# Changing a Minibinder Against Flagellar Protein FliT

The target, FliT from Poribacteria bacterium: MPSIRLQTFLFTVFFRQSRLDTLKIREAEGNLTEKERTELDAIFAELDVEEAVALKPAIEKHQAFINSLLDKEAGFETTIAQLQVIVTTQKQLVEDARAYLMQLRTKRAILADKYQALTGEKLTGRR

The starting design, a 65-residue, three-helix minibinder: MLAAAIKAILDNDDDNPDKKKAIISILLASAQERLDRKKNRGDDDGGAVASIAERISFYQSLLSS

Structure prediction before any mutation:
């Protein structure tokens, strides 16, 4: 069986809905008296108050949870940005190392040419 | 009574999930009608439209979970 609170809720909603439906039909027909309009507005105001009171703690808890997830997402975005900087830095180090290796090969070739110009012998390197 | 019933539904794990969602759908439809009526009248007493819209968004999140 559903809880007593659920059965009471459905009972209350059913009775209030029946009166509300009657008043809405009279409004659509153009037959709503001023007293009936006051009653219709009071029913809606009562529903809004009851709903707002009942849901306020649950909505606040839900919003706090959502905000906590948004904070975690922002933290992850910051971490990803930091990792991207590290990867870019590593790529630059590799390119600098390649450029330095090329510079060393050029210097070696220059020295090999100077040796041959001075001695008449070709400098043999192990490479 | 209504406040107590809504709170019991939201906090209680004993109810059938399909029945819970059916009741939330009824509450959503009622809240949507009230929002539409306030918009059609141009009536926004102290942010009443925003308050109802917040509750509608909450009900929708419960139905999609």
């Amino acid at each position: 069986m559903p809880s007593i609170r659920l059965q009471t809720f459905l009972f209350t909603v059913f009775f209030r809905q029946s009166r509300l439906d009657t008043l809405k039909i009279r409004e659509a027909e153009g037959n709503l008296t001023e007293k009936e309009r006051t009653e219709l507005d009071a029913i809606f105001a009562e529903l809004d108050v009851e709903e707002a009171v009942a849901l306020k703690p649950a909505i606040e808890k839900h919003q706090a949870f959502i905000n906590s997830l948004l904070d975690k997402e922002a933290g992850f975005e910051t971490t990803i940005a930091q990792l991207q900087v590290i990867v870019t830095t590593q790529k630059q180090l590799v390119e600098d190392a390649r450029a330095y290796l090329m510079q060393l090969r050029t210097k070696r070739a220059i020295l090999a040419d100077k040796y041959q110009a001075l001695t008449g012998e070709k400098l043999t390197g192990r490479r | 009574m209504l406040a107590a019933a809504i709170k019991a539904i939201l906090d209680n794990d004993d109810d059938n999930p399909d029945k819970k969602k059916a009741i939330i759908s009824i509450l959503l439809a009622s809240a949507q009608e009230r929002l539409d009526r306030k918009k059609n009248r141009g009536d926004d007493d102290g942010g009443a439209v925003a308050s109802i819209a917040e509750r509608i968004s909450f009900y929708q999140s419960l139905l999609s979970s």

The site was mostly helical and offered both charged and hydrophobic surfaces. The target's Glu27, Asp41, Asp48 and Glu51 supplied negative charge, while its Phe9, Leu10, Phe44, Leu55 and Ile59 supplied nonpolar patches. All structures and binding effects here were computed, and confirming them would take experiments.

Each variant was made from the working design, meaning the best so far, and compared with it.

## R55L

R55L was flagged for a large predicted loss of affinity. On binder helix 3, Arg55 had formed salt bridges with target Asp48 and Glu51 and rested against Ala52 and Leu55. With leucine, no reliable bound arrangement emerged. Leucine can mimic arginine's hydrocarbon stem, so the missing charge and reach were the likely problem.

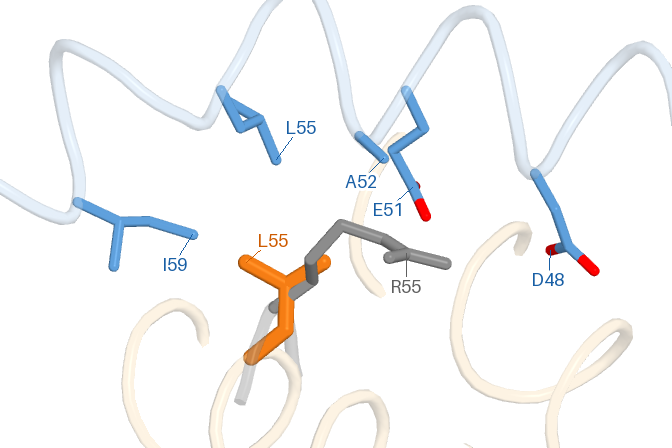
R55L overlaid on the earlier pose, with the old side chain gray, the new one orange, and target Asp48, Glu51, Ala52, Leu55 and Ile59 blue. Dashes in these pictures mark polar contacts in a single prediction; the text follows the consensus of the predictions, so the two can differ.

## F58L

Between F58L and the working design, predicted binding favored the working design. Phe58, on binder helix 3, had nestled among target Leu55, Ala58, Ile59 and His62. The variant could not be placed confidently. Leucine is also hydrophobic, which suggested that this patch needed the ring's size or flat shape.

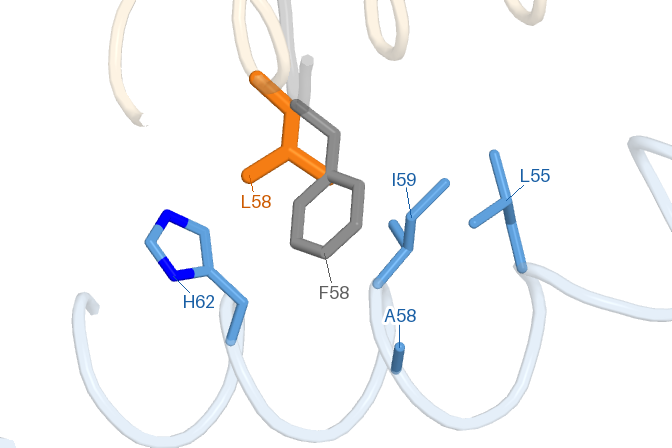
F58L overlaid on the earlier pose, beside target Leu55, Ala58, Ile59 and His62.

## S61Y

S61Y was expected to raise affinity for the target. Ser61, late in binder helix 3, had only grazed target His62, whereas tyrosine lay against it. The ring probably helped by covering surface that serine could not reach. Binder Leu2 also gained a backbone hydrogen bond to target Glu50. This variant became the working design.

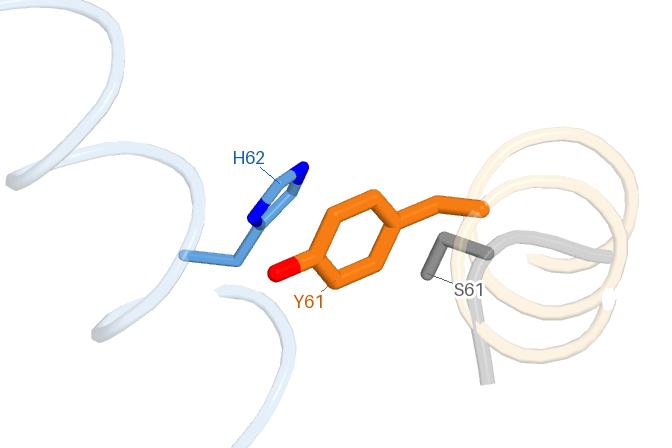
S61Y beside target His62.

## I6P+E33M+E54D

Mutant I6P+E33M+E54D showed greatly diminished predicted binding and had no dependable pose. Binder Ile6 had contacted target Glu51, Ala54 and Leu55, while binder Glu33 had paired with target Lys24 and binder Glu54 had touched target Ile59. Proline can disrupt a helix, methionine cannot form a salt bridge, and aspartate has less reach, so any of them might have contributed.

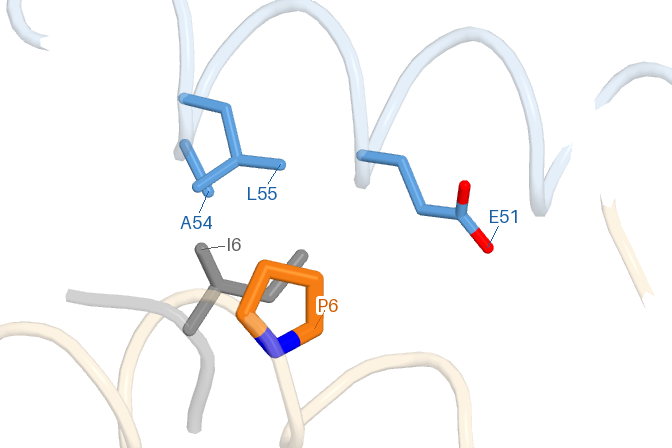
I6P beside target Glu51, Ala54 and Leu55.

## E33M+K38R+F58D+Y61F

With E33M+K38R+F58D+Y61F, modelled binding suffered badly, and the binder's placement became uncertain. F58D put a charge where a ring had met a largely nonpolar patch, a plausible cause. However, E33M also removed the partner of target Lys24, and K38R and Y61F altered side chains near target Asp48 and His62, so no change was isolated.

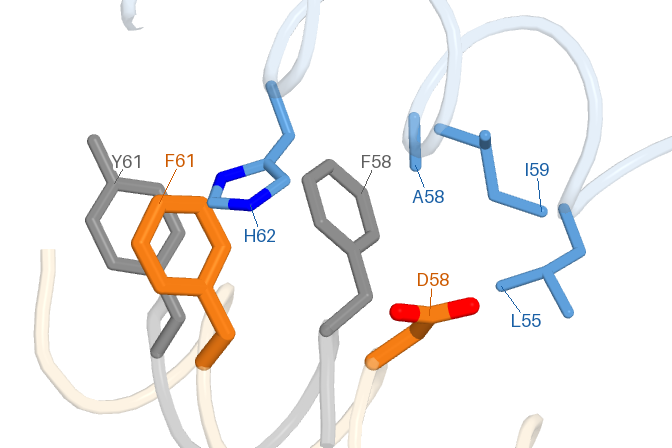
F58D and Y61F beside target Leu55, Ala58, Ile59 and His62.

## K38R

K38R alone was flagged as making little difference to predicted affinity. Lys38, on binder helix 2, had scarcely reached target Asp48, and arginine formed a salt bridge with it. Other changes may have offset that gain: binder Leu2 lost its hydrogen bond, and binder Arg37 approached the target's own, equally positive Arg37. The change was not kept.

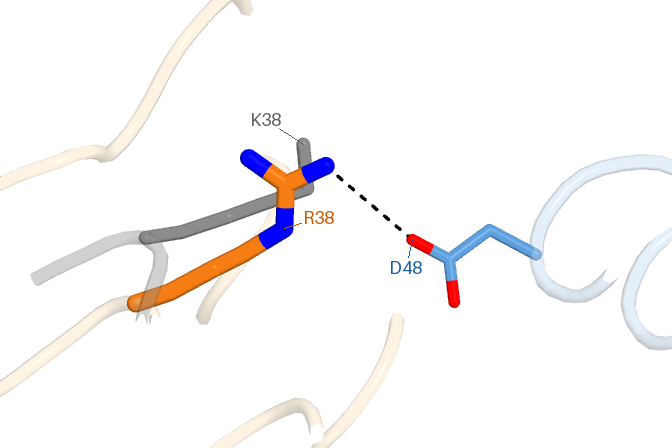
K38R beside target Asp48.

## A3Y+R34N+E54M+F58L

Against A3Y+R34N+E54M+F58L, the working design held a large advantage in predicted binding. The variant yielded no trustworthy pose. Binder Arg34 had bridged target Asp48 and Glu51 while lying against Phe44 and Leu47, a role that short, neutral asparagine seemed unlikely to fill. F58L had already been unfavorable alone. The effects of A3Y, near target Glu50, and E54M, at target Ile59, could not be separated.

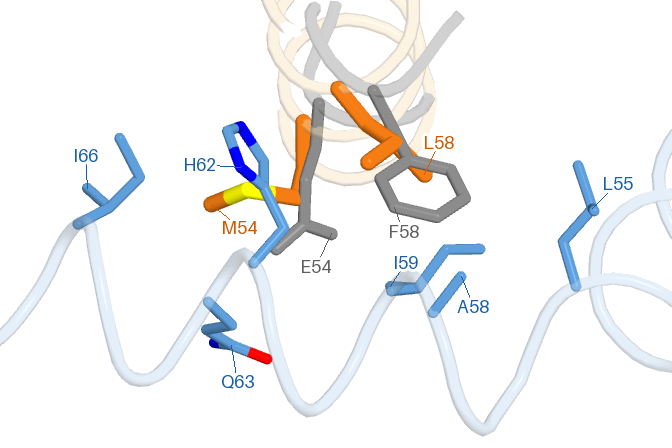
F58L and E54M beside target Leu55, Ala58, Ile59, His62, Gln63 and Ile66.

## M1D+N12D+E54Q+Y61S

M1D+N12D+E54Q+Y61S was expected to lower affinity. The binder's first residue lost contact with target Phe9 and Thr12, its loop position 12 still had no steady partner, and its Gln54 retained contact with target Ile59. Binder Ser61 hydrogen-bonded to target His62 in place of the ring's packing. Undoing the earlier tyrosine gain plausibly explained part of the decline.

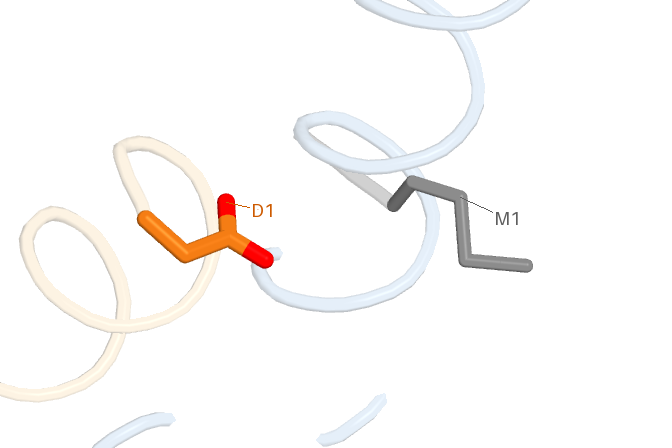
M1D with the old binder overlaid on the new pose and no target residue near enough to draw.

## M1A+L2I+I52V+Y61Q

Mutant M1A+L2I+I52V+Y61Q had diminished computed binding. The binder shifted, and its first two residues let go of target Phe9, Thr12, Leu47 and Glu50. Its smaller Val52 only brushed target Asp48, and its Gln61 hydrogen-bonded to target His62. Again a polar bond had replaced ring packing, although the other losses could have mattered as much.

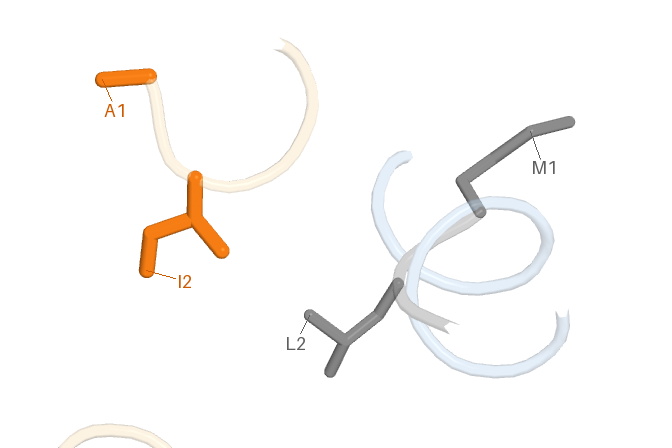
L2I and M1A with the old binder overlaid on the new pose and no target residue within drawing range.

## M1S+I6K+R37Y+N40R

With M1S+I6K+R37Y+N40R, predicted binding improved. On binder helix 2, Arg37 had paired with target Glu27 and touched Phe44. Its replacement, tyrosine, lay against target Glu27, Leu40, Asp41 and Phe44 and hydrogen-bonded to target Arg37 and Asp41. Binder Arg40 took over the Glu27 salt bridge from a previously unengaged position, so these two changes may have complemented each other.

The pose also shifted. Binder Ser1 made no lasting contact, and binder position 6, now lysine, moved from target Glu51, Ala54 and Leu55 to Phe14, which binder Ile9 also reached. No single change could be credited, and all four entered the working design.

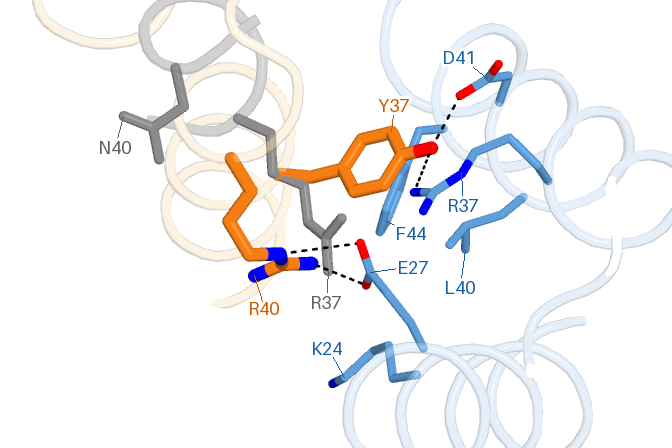
R37Y and N40R beside target Lys24, Glu27, Arg37, Leu40, Asp41 and Phe44.

## S30I

S30I was flagged for a steep drop in predicted affinity. Ser30, on binder helix 2, had lightly touched target Phe9, Val13 and Leu47. Isoleucine pressed against Phe9 and Val13, but binder Arg34 lost target Leu47 and binder Lys38 lost its salt bridge to target Asp48. The branched side chain may have wedged the surfaces apart despite matching its hydrophobic neighbors.

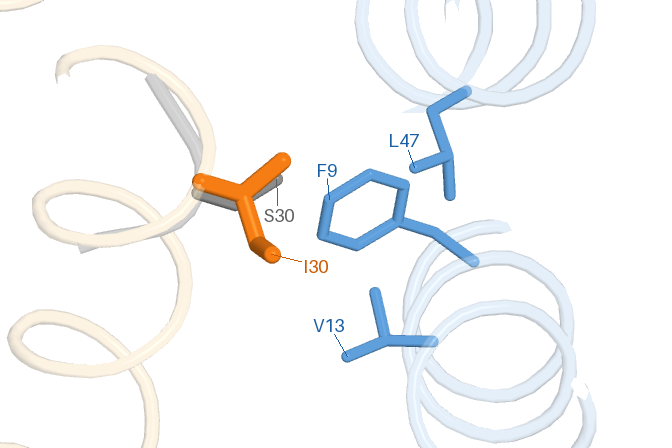
S30I beside target Phe9, Val13 and Leu47.

## K19L+E33Y+R34E+R41W

K19L+E33Y+R34E+R41W trailed far behind the working design in predicted binding. Reversing the charge at binder position 34 removed the bridges to target Asp48 and Glu51 and set an acid beside Asp48, probably causing repulsion. Binder Tyr33 and Trp41 hydrogen-bonded to target Glu27, but the respective salt bridges to target Lys24 and Asp41 disappeared. Binder Leu19 found no steady partner, and helix 1 shifted off target Phe14.

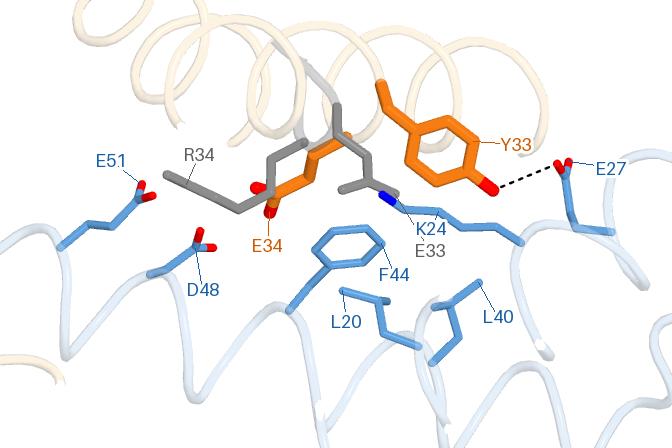
R34E and E33Y beside target residues including Lys24, Glu27, Phe44, Asp48 and Glu51.

## I9V

I9V was expected to leave affinity essentially intact. On binder helix 1, Ile9 had contacted target Phe14, whereas valine contacted target Leu10. Exchanging one hydrophobic contact for another, with some rearrangement elsewhere, appeared to be an even trade. The working design kept isoleucine.

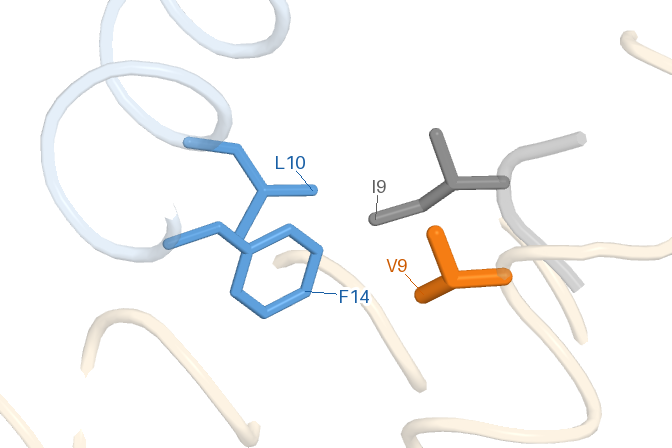
I9V beside target Leu10 and Phe14.

## I26Y

Mutant I26Y showed diminished modelled binding. Ile26, on binder helix 2, had fitted against target Leu10, Val13 and Phe14. Tyrosine retained only Val13 of these and added a hydrogen bond to target Gln17. The long ring probably fitted this nonpolar patch less well, and the new bond did not seem to compensate.

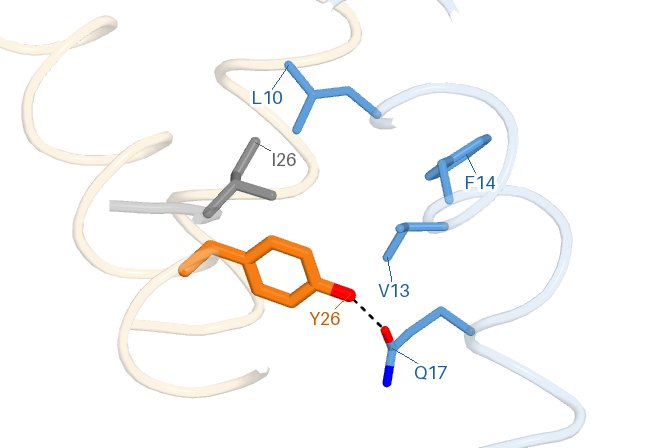
I26Y beside target Leu10, Val13, Phe14 and Gln17.

## D14N+K38R+V49I

With D14N+K38R+V49I, computed binding improved, and all three changes were carried forward. Binder loop position 14 lost contact with target Met1, binder Arg38 bridged to target Asp48 just as lysine had, and position 49 on helix 3 remained unengaged. Elsewhere, binder Ile9 and Leu27 gained target Leu10 and binder Lys20 gained target Pro2, while other contacts lapsed. These contacts did not clearly explain the gain, and K38R alone had been neutral in an earlier design.

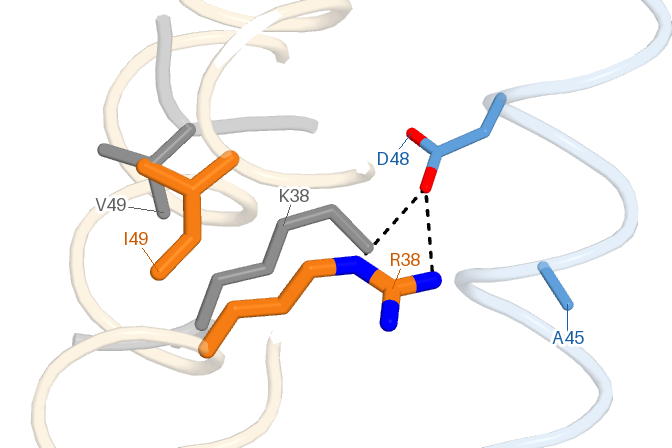
K38R and V49I with target Ala45 and Asp48.

## I52V

I52V was flagged as roughly neutral for predicted affinity. Ile52, on binder helix 3, had leaned on target Asp48, which valine, one carbon smaller, hardly reached. This contact between a hydrocarbon and an acid apparently contributed little. Isoleucine stayed.

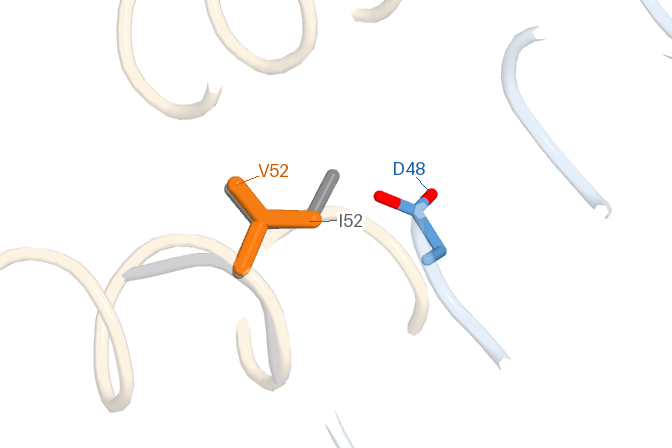
I52V beside target Asp48.

## K6L+D15M+Y37K+R55N

Compared with K6L+D15M+Y37K+R55N, the working design was predicted to bind far better. Binder Lys37 kept only target Phe44 from the tyrosine's network, and binder Asn55 kept target Leu55 but lost the bridges to Asp48 and Glu51. Either loss could have been costly. The pose shifted too, with binder Leu6 meeting target Ala54 instead of Phe14 and binder Met15 making no stable contact.

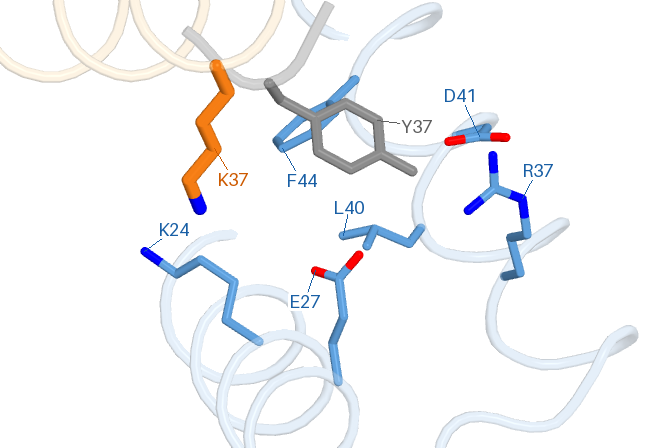
Y37K beside target Lys24, Glu27, Arg37, Leu40, Asp41 and Phe44.

## I26E+S30G+R41I+I52L

I26E+S30G+R41I+I52L was expected to lower affinity sharply. Binder Glu26 lost isoleucine's contacts with target Leu10 and Phe14, plausibly because burying a charge is costly. Binder Ile41 could not form the bridge to target Asp41, and binder Leu52 only skimmed target Asp48. Binder Gly30 had no steady contact and may have loosened helix 2. The pose moved, and each change's share remained unknown.

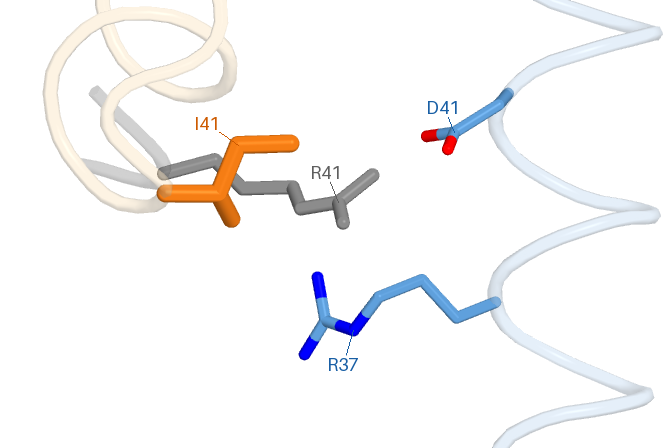
R41I beside target Arg37 and Asp41.

## The final design and what FliT wanted

The best design overall came from the D14N+K38R+V49I variant. It carried M1S+I6K+D14N+R37Y+K38R+N40R+V49I+S61Y, had a confidently modelled interface, and was predicted to bind far better than the start.

Its sequence: SLAAAKKAILDNDNDNPDKKKAIISILLASAQERLDYRKRRGDDDGGAIASIAERISFYQYLLSS

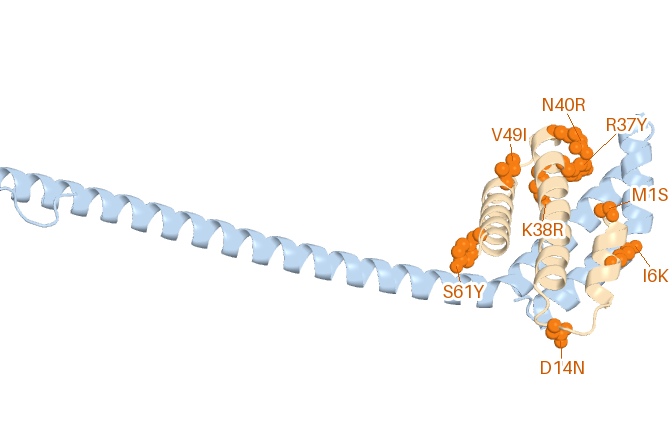
The final complex, with the target pale blue, the binder pale orange, and side chains that differ from the start as orange spheres.

The predictions favored long, positive side chains facing the target's acids. Binder Arg34 and Arg55 engaged target Asp48 and Glu51, while binder Arg38, Arg40 and Arg41 paired with target Asp48, Glu27 and Asp41, respectively. Binder Glu33 complemented target Lys24.

They also favored aromatic rings at binder position 58, against the patch around target Leu55 and Ile59, and at 61, against target His62. Tyrosine at binder position 37 appeared useful, though it was only tested alongside other changes. Near target Leu10 and Phe14, aliphatic side chains suited the binder: isoleucine at 26, and isoleucine or valine at 9.

The single changes argued against leucine at binder positions 55 or 58, branched bulk at 30, and tyrosine at 26. The combined changes suggested avoiding acids at 26, 34 and 58, and proline in helix 1. A new contact was not enough to improve predicted binding, especially when it came at the cost of neighboring packing or salt bridges.